Target: chemokine interleukin-8-like domain-containing protein, from Percomorphaceae (possibly one domain of it): MSLKILSIALLLLSSCCHSSARPGSKSPCCAVVTSVDMSPEVVGQTYSEQAARGPCVKAIIFNTEFGALCADPDARWVKDLTAKMMKV
Starting binder, a 77-residue minibinder and the first baseline: QVVEEVREAIKRGEIIPGPYHEDDDGYFWGEFADYRRRKVYLLEAENPNEFYLSVNGEDFPISKSEFEELKRLIFNQ

Backbone model:
């Protein structure tokens, strides 16, 4: 019940505080992309692009209700969807 | 048991990749695309031998070898 649970809570608080005080010094990094058609899950009217850099691969980043999605820029559904959306 | 469930979900191709957060202490992200769309994180604590699998906000301690295997499975999709 104990010190391990309290310790995990402290780590979560550190991550939350770190996330809340997130330095914003670096862009998100998509290391893997999906080519699976996720058009039904995408929300909003904006997307962003990520250039390949180090461990990060070239990606289109969409928003979903469950978080950001790393999509393959060469997938047809991605090209079709981004044509209707605003790049940020 | 949760660790095994996550491993099986990755093998079934049920992980939808999200961005890796580079400026944190090695946090790695993955999201399940199963019926519940739960968020999964691999966490590396500041203490060198503390590794966790976070599922939907609940942290489960894992070994270093489990952490590295899950990371490899996620990145090799």
């Amino acid at each position: 019940m104990s010190l391990k649970i309290l310790s995990i809570a402290l780590l979560l608080l550190s991550s939350c505080c770190h996330s809340s005080a997130r330095p914003g010094s670096k862009s998100p990094c998509c290391a893997v992309v999906t080519s699976v058609d996720m058009s039904p899950e995408v929300v909003g009217q904006t997307y962003s692009e990520q250039a390949a850099r180090g461990p990060c691969v070239k990606a289109i980043i969409f928003n979903t209700e469950f978080g950001a999605l790393c999509a393959d820029p060469d997938a047809r559904w991605v090209k079709d969807l981004t044509a209707k959306m605003m790049k940020v | 048991q949760v660790v095994e469930e996550v491993r099986e979900a990755i093998k079934r191709g049920e992980i939808i990749p999200g961005p890796y957060h580079e400026d944190d202490d090695g946090y790695f992200w993955g999201e399940f695309a199963d019926y519940r769309r739960r968020k999964v994180y691999l966490l590396e604590a500041e203490n060198p031998n503390e590794f966790y699998l976070s599922v939907n906000g609940e942290d489960f301690p894992i070994s270093k070898s489990e952490f590295e295997e899950l990371k490899r499975l996620i990145f090799n999709q």

The structures here are computed, and so is every effect described: each comes from a structure prediction model's scoring of the interface, and no experiment has confirmed any of them.

## Round 1: Arg37→Met

What the Arg37→Met variant is predicted to do to binding, relative to the baseline, is reduce it. Arg37 sits in a binder loop, where its long side chain lies against the target's Phe66. With methionine there, the model no longer settles on a dependable placement of the binder, so no new contacts can be read. Methionine could still offer a greasy surface to Phe66, but it has no positive charge, and the target's Glu41 is nearby. Losing that charge is a plausible reason for the drop, though not a demonstrated one. The baseline keeps Arg37.

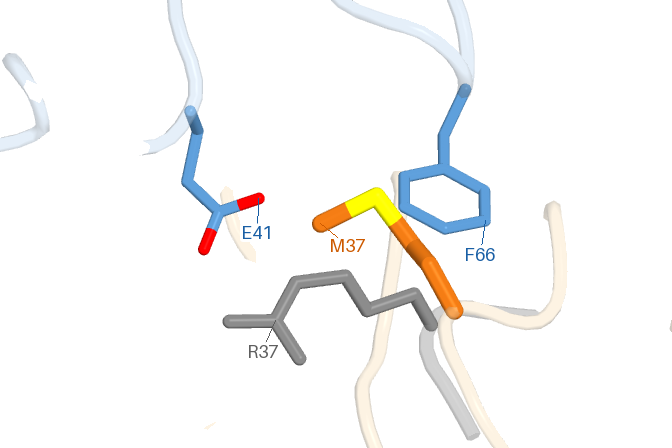
Arg37→Met in close-up, with the old side chain in gray, the new one in orange and the target's Glu41 and Phe66 in blue. Only one of the repeated predictions is pictured each time, with dashes for its possible hydrogen bonds; the text counts only contacts that most of the models share.

## Round 2: Tyr20→Phe

Computationally, the binder carrying Tyr20→Phe binds unfavorably compared with the baseline. Tyr20 is in the binder's first strand. Its backbone hydrogen-bonds to the backbone of the target's Cys29, and its ring rests on the same residue. The replacement removes only the hydroxyl and leaves the aromatic ring, yet the predicted placement becomes unreliable. The baseline contacts show no role for the hydroxyl, and the backbone bond does not depend on the side chain's identity, so they do not explain the result. Tyr20 stays.

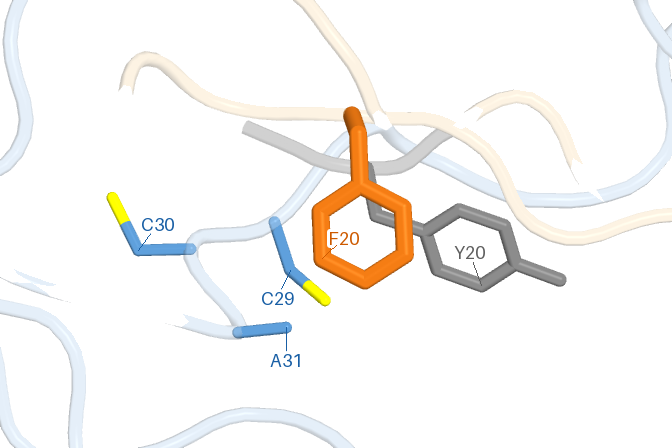
Tyr20→Phe in close-up, with the target's Cys29, Cys30 and Ala31.

## Round 3: Trp29→Tyr, Arg37→Met and Ala45→Glu

As a result of Trp29→Tyr, Arg37→Met and Ala45→Glu together, predicted affinity toward the target is lost. In the baseline, Trp29 in the second strand only grazes the target's Arg22, and Ala45 in the third strand has no lasting contact. Arg37 is the one with a real partner, the target's Phe66. Again the model gives no trustworthy placement for the variant. Arg37→Met was also unfavorable by itself in round 1, so it may contribute here, but the shares of the other two replacements cannot be separated. The baseline is unchanged.

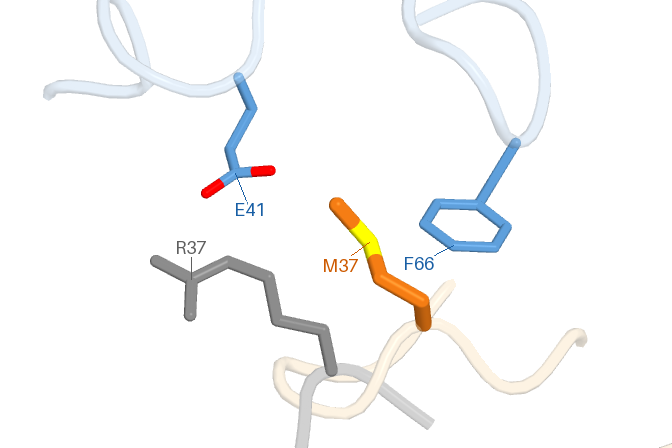
Arg37→Met from the triple variant in close-up, with the target's Glu41 and Phe66.

## Round 4: Glu14→Asp, Tyr20→Phe and Val40→Arg

Carrying Glu14→Asp, Tyr20→Phe and Val40→Arg, the binder is predicted to attach to the target far more firmly. Position 14, in a loop, touches nothing on the target before or after. Phe20 keeps the backbone hydrogen bond to Cys29 and now lies against the target's Cys29, Ala31 and Pro55. Val40, in the third strand, had no steady partner, whereas Arg40 reaches the target's Phe66.

The whole pose shifts as well. Ile16 gains Leu69, Pro19 gains Cys29 and His21 gains Lys26, while Arg37 gives up Phe66. A likely reason for the gain is the larger nonpolar contact around Phe20 together with the long side chain at position 40. Tyr20→Phe was unfavorable alone in round 2, so its value seems to depend on its companions, and no single replacement can take the credit. All three are carried forward into a new baseline.

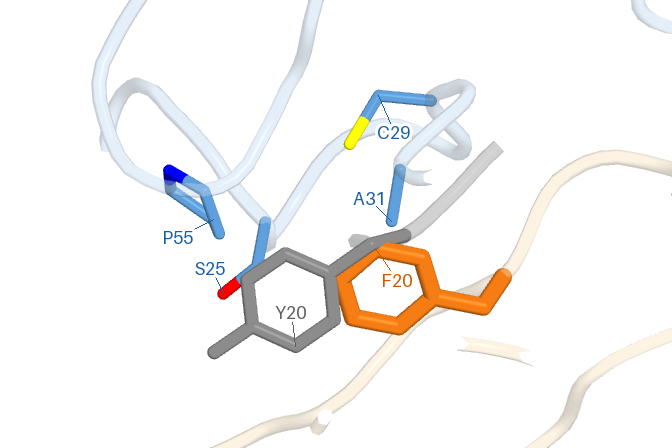
Tyr20→Phe from the triple variant in close-up, with the target's Ser25, Cys29, Ala31 and Pro55.

## Round 5: Asp23→Ala

What is predicted to happen to binding with Asp23→Ala is that it stays about where it was. Asp23 is near the end of the first strand. It lay against the target's Lys26 in the starting design, but in the current baseline it has no steady contact, and neither does Ala23. With no settled partner to lose, a small neutral side chain would be expected to cost little. The baseline keeps Asp23.

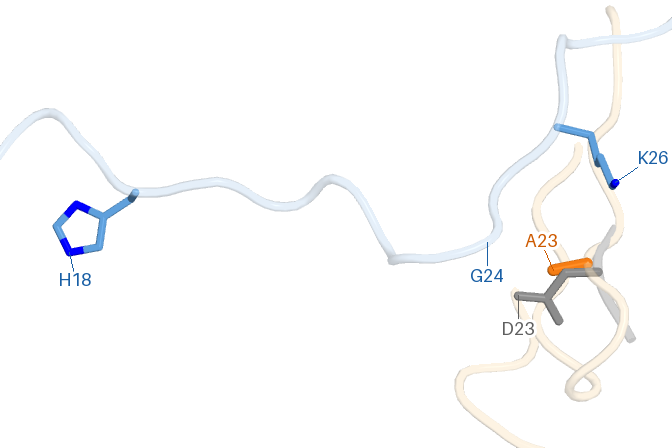
Asp23→Ala in close-up, with the target's His18, Gly24 and Lys26.

## Round 6: Asp25→Asn

What the Asp25→Asn variant is predicted to do to binding, relative to the baseline, is essentially nothing. Asp25 is in a loop with no steady target contact, and Asn25 makes none either. The replacement removes a negative charge at nearly constant size, and at a spot this detached from the target that charge appears to matter little. Asp25 remains.

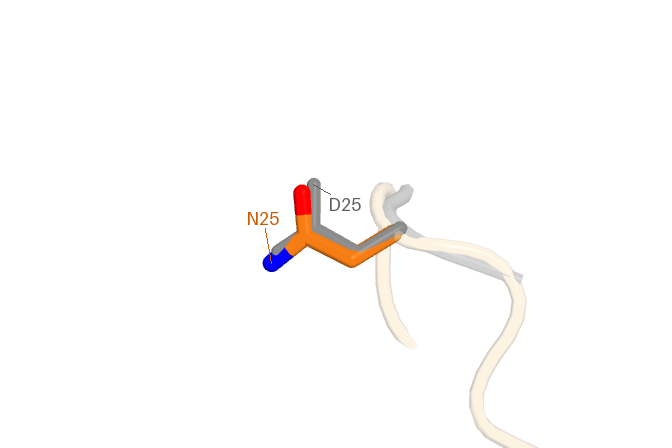
Asp25→Asn in close-up, where no target residue is close enough to be drawn.

## Round 7: Asp23→Thr, Glu31→Gln and Asn76→Met

Computationally, the binder carrying Asp23→Thr, Glu31→Gln and Asn76→Met binds far less favorably than the baseline. Yet the replaced positions change little. Thr23 makes only a glancing contact with the target's Pro23. Gln31, in the second strand, keeps the side-chain hydrogen bond to the backbone of Ala68 that Glu31 makes. Met76, near the binder's end, brushes Val32 just as Asn76 does.

The visible losses are elsewhere: Pro19 loses Cys29 and Phe20 loses Pro55. These fit a weaker interface, but they seem modest beside so large a drop, and the three replacements cannot be told apart. None is kept.

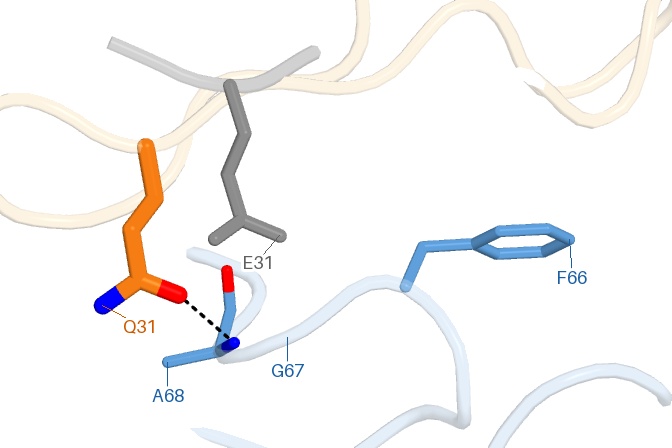
Glu31→Gln from the triple variant in close-up, with the target's Phe66, Gly67 and Ala68.

## Round 8: His21→Trp, Arg38→Gly and Phe75→Val

As a result of His21→Trp, Arg38→Gly and Phe75→Val together, predicted affinity toward the target is lost. Trp21, in the first strand, keeps what His21 has, a side-chain hydrogen bond to the backbone of Lys26 and contact with Lys26 itself, and it adds Pro28. Val75, in the second helix, touches Ala31 and Val32 as lightly as Phe75 does.

Position 38, in the third strand, changes most. Arg38 forms a salt bridge with the target's Glu41 and covers Phe66, whereas Gly38 has no side chain for either and only skims Phe66. The pose also shifts, costing Ile16 its contact with Thr34 and Ala33 its contact with Phe66. Losing the charge pair at 38 is the likeliest reason, though the replacements were made together. The baseline stands.

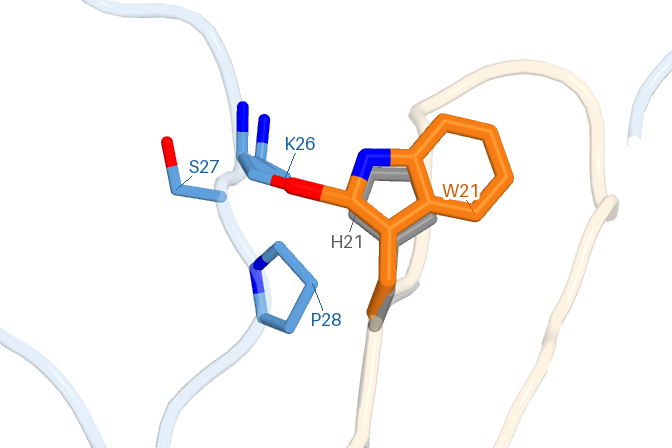
His21→Trp from the triple variant in close-up, with the target's Lys26, Ser27 and Pro28.

## Round 9: Glu22→Gln, Asp23→Asn and Arg40→Gly

Carrying Glu22→Gln, Asp23→Asn and Arg40→Gly, the binder is predicted to attach to the target far less firmly. Glu22 and Asp23, neighbors in the first strand, have no steady target contact in the baseline. Arg40 does, against Phe66. The variant has no reliable predicted placement, so its contacts cannot be compared. Glycine cannot supply the side chain that reaches Phe66, which may be part of the cause, but the two lost negative charges cannot be ruled out. All three original residues stay.

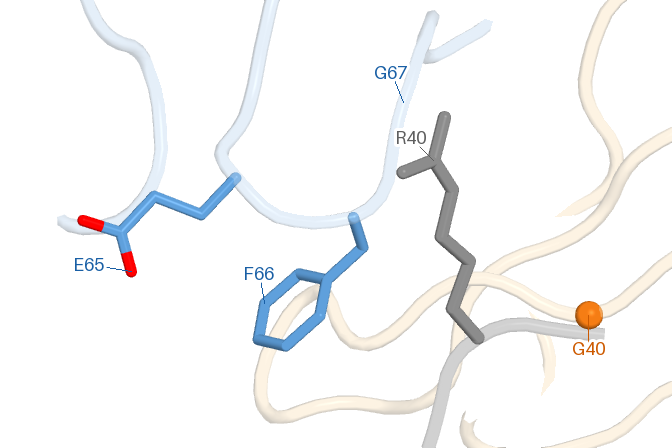
Arg40→Gly from the triple variant in close-up, with the target's Glu65, Phe66 and Gly67.

## Round 10: Ile16→Ala, Pro17→Ile and Glu31→Asp

What is predicted to happen to binding with Ile16→Ala, Pro17→Ile and Glu31→Asp is that it goes down. Ile16, in the first strand, fills space against Thr34, Met38 and Leu69, and Ala16 only skims all three. Ile17 keeps Val32 and the backbone hydrogen bond to Cys70, and its backbone gains one to Thr34, but its side chain gives up Val33 and Thr34. Asp31 loses the side-chain hydrogen bond to the backbone of Ala68. Phe20 also loses Pro55.

Smaller or shorter side chains at 16 and 31 leave less contact, a reasonable explanation for the drop, although the shares are unknown. The baseline is unchanged.

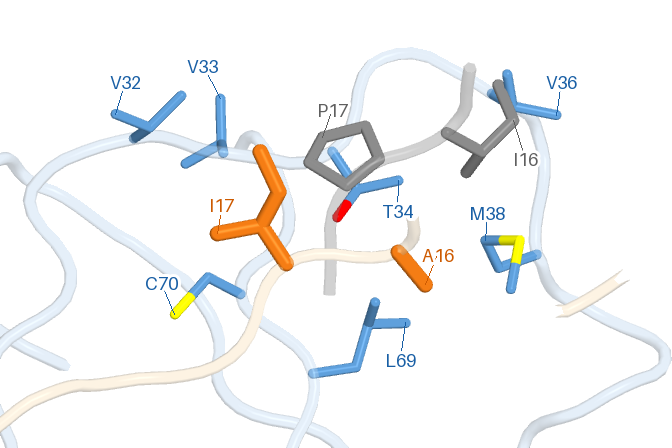
Ile16→Ala and Pro17→Ile from the triple variant in close-up, with the target's Val32, Val33, Thr34, Val36, Met38, Leu69 and Cys70.

## Round 11: Arg12→Lys

What the Arg12→Lys variant is predicted to do to binding, relative to the baseline, is improve it. Position 12 is in the first helix and touches no target residue with either side chain, and the positive charge is kept. The changes appear elsewhere. Tyr35, in a loop, now lies against the target's Glu41 and Thr64 and hydrogen-bonds to Thr64, while Ala33 loses Phe66 and Arg38 loses its salt bridge with Glu41. The new Tyr35 contacts may account for the gain, but nothing shows how position 12 would bring them about. Lys12 is carried forward in a new baseline.

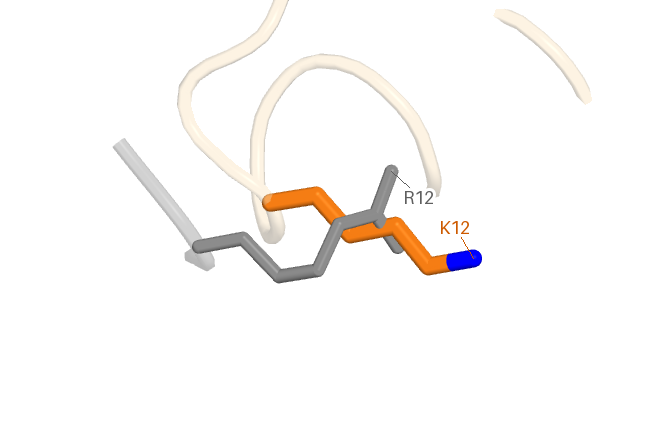
Arg12→Lys in close-up, where no target residue is close enough to be drawn.

## Round 12: His21→Glu

Computationally, the binder carrying His21→Glu binds comparably to the baseline. His21 hydrogen-bonds through its side chain to the backbone of Lys26 and touches Lys26 and Pro28. Glu21 keeps only Pro28. Pro17 also loses Thr34, but Asp23 gains Ser25, Tyr27 gains Arg22, and Arg38 regains its salt bridge with Glu41. These gains may offset the losses. His21 stays.

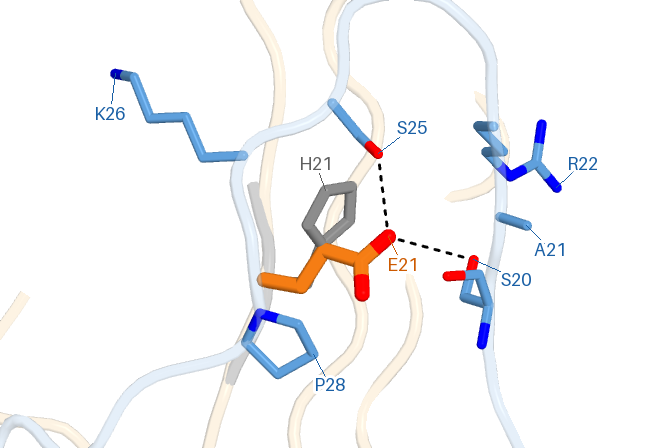
His21→Glu in close-up, with the target's Ser20, Ala21, Arg22, Ser25, Lys26 and Pro28.

## Round 13: Lys11→Glu

As a result of Lys11→Glu, predicted affinity toward the target is neither gained nor lost. Position 11 is in the first helix, and neither side chain has a steady target contact. Even a full reversal of charge seems to matter little this far from the interface. Lys11 stays.

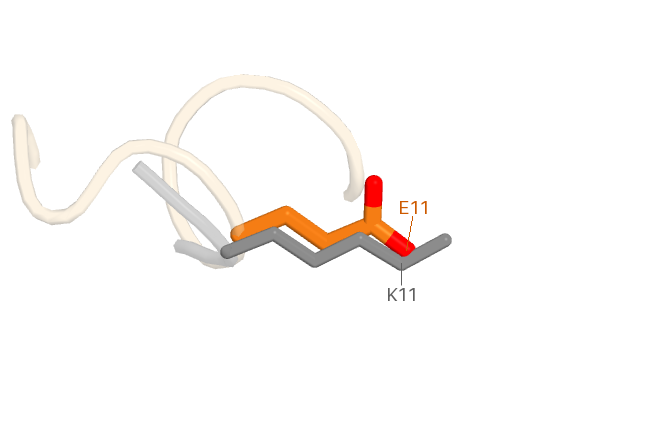
Lys11→Glu in close-up, where no target residue is close enough to be drawn.

## Round 14: Pro19→Met, His21→Gly and Arg40→Ser

Carrying Pro19→Met, His21→Gly and Arg40→Ser, the binder is predicted to attach to the target with about equal firmness. Met19 keeps Pro28, Cys29 and Ala68, trading Cys70 for Ile61. Gly21 loses every contact of His21. Ser40 still touches Phe66 but loses Arg40's side-chain hydrogen bond to that residue's backbone.

Elsewhere, Pro17 loses Thr34 and Glu31 loses its bond to Ala68, while Asp23 gains Gly24, Ala33 gains Phe66 and Arg38 pairs with Glu41. Gains and losses may roughly cancel, and the separate effects stay hidden. The baseline is kept.

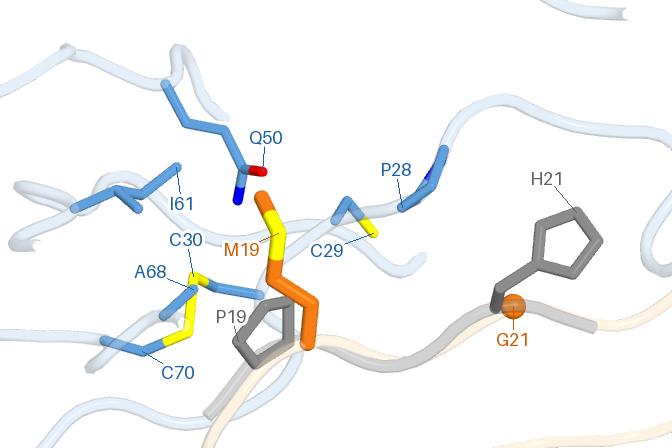
Pro19→Met and His21→Gly from the triple variant in close-up, with the target's Pro28, Cys29, Cys30, Gln50, Ile61, Ala68 and Cys70.

## Round 15: Glu46→Asn

What is predicted to happen to binding with Glu46→Asn is that it stays put, or nearly so. Glu46, in the third strand, lies against the target's Leu3 and Lys4 and hydrogen-bonds through its side chain to their backbones. The shorter, uncharged Asn46 has no steady contact. On paper that is a real loss, yet the prediction hardly registers it, so these contacts near the target's start may add little. Glu46 remains.

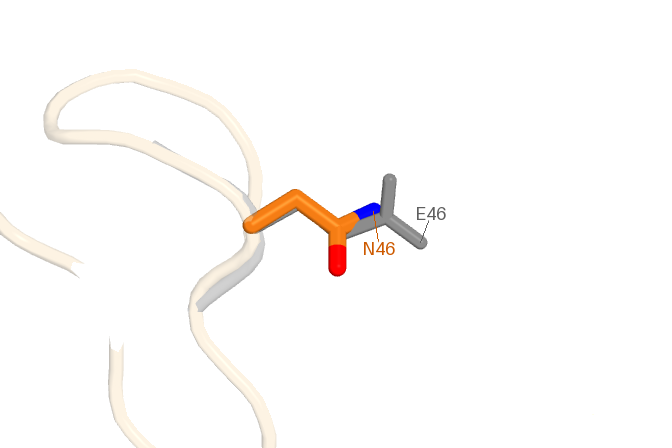
Glu46→Asn in close-up, where no target residue is close enough to be drawn.

## Round 16: Arg40→Tyr

What the Arg40→Tyr variant is predicted to do to binding, relative to the baseline, is reduce it. Arg40 touches Phe66 and hydrogen-bonds through its side chain to that residue's backbone, while Tyr40 has no steady contact. The pose shifts: Arg37 and Lys39 take up Phe66, and Arg37 pairs with Glu41, but Ile16 loses Thr34 and Leu69 and His21 loses Lys26. The bulky ring may not fit where the flexible arginine does. Arg40 stays.

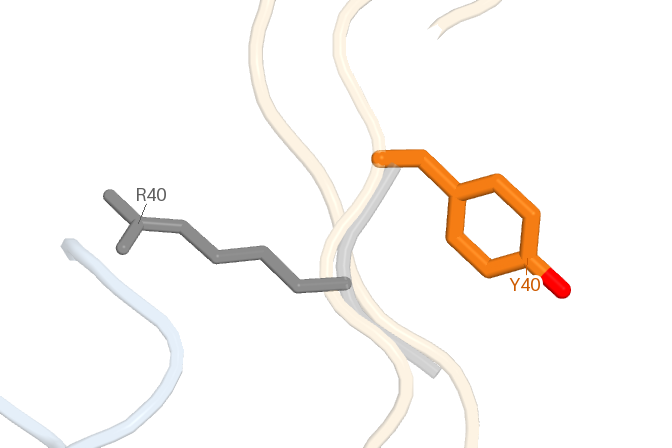
Arg40→Tyr in close-up, where no target residue is close enough to be drawn.

## Round 17: Arg38→Lys

Computationally, the binder carrying Arg38→Lys binds unfavorably compared with the baseline. Arg38 forms a salt bridge with the target's Glu65 and covers Phe66. Lys38 keeps Phe66 but loses the salt bridge, although it carries the same charge. Positive charge alone therefore seems insufficient here, and arginine's longer, broader charged end may suit the site better. Arg38 stays.

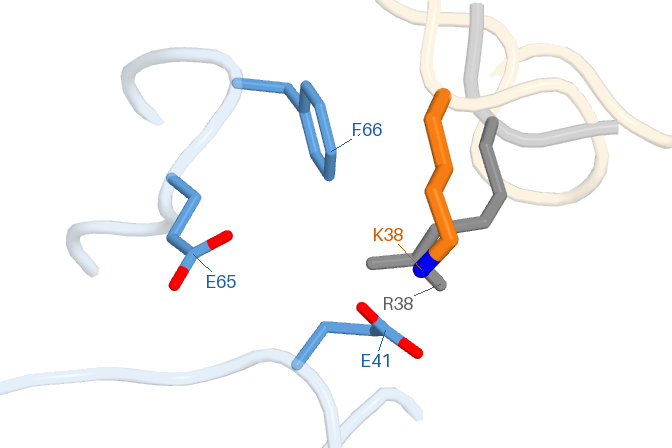
Arg38→Lys in close-up, with the target's Glu41, Glu65 and Phe66.

## The best design and what this target wants

The best design is the round 11 baseline, the start plus Arg12→Lys, Glu14→Asp, Tyr20→Phe and Val40→Arg, and it is predicted to bind far better than the start: QVVEEVREAIKKGDIIPGPFHEDDDGYFWGEFADYRRRKRYLLEAENPNEFYLSVNGEDFPISKSEFEELKRLIFNQ

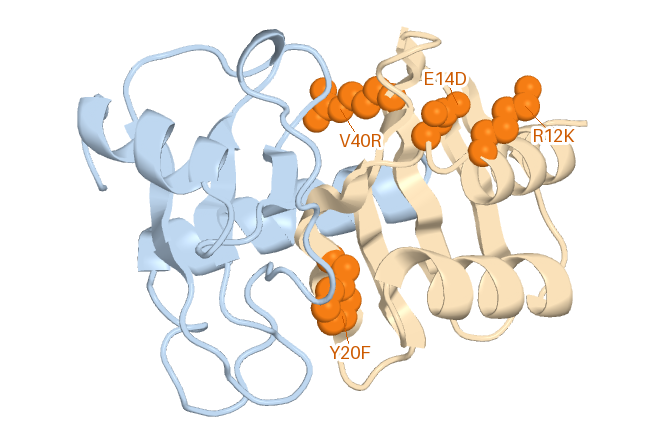
The whole final complex, with the target in pale blue, the binder in pale orange and the side chains that differ from the start as orange spheres.

The predictions favor a binder whose first strand lies along the target's Cys29 to Thr34 and Ala68 to Cys70 with mostly nonpolar side chains. Ile16 fills space beside Met38 and Leu69, and Pro17 and Pro19 cover the neighboring surface. Trimming 16 to alanine looks unwise, though it was tried only alongside other changes. Methionine at 19 appears tolerable in company. Phenylalanine at 20 belongs to the best design but was unfavorable alone in the starting one, so it should be judged in context.

Around Phe66, with Glu41 and Glu65 close by, the predictions favor arginine. At 38 the case is clearest, since even lysine is predicted to be worse. At 40, arginine is preferred to tyrosine, while serine passed only within a neutral combination. Tyr35 adds useful contacts with Thr64 and Glu41, though it was never replaced. Glu31 is worth keeping for its bond to Ala68, but its own contribution was never isolated.

Other positions leave more freedom. His21→Glu, Asp23→Ala and Glu46→Asn are each predicted to be nearly neutral, as are changes at 11 and 25, away from the target. Position 12 is the caution: it touches nothing, yet its replacement is predicted to help, so distance from the interface does not guarantee silence.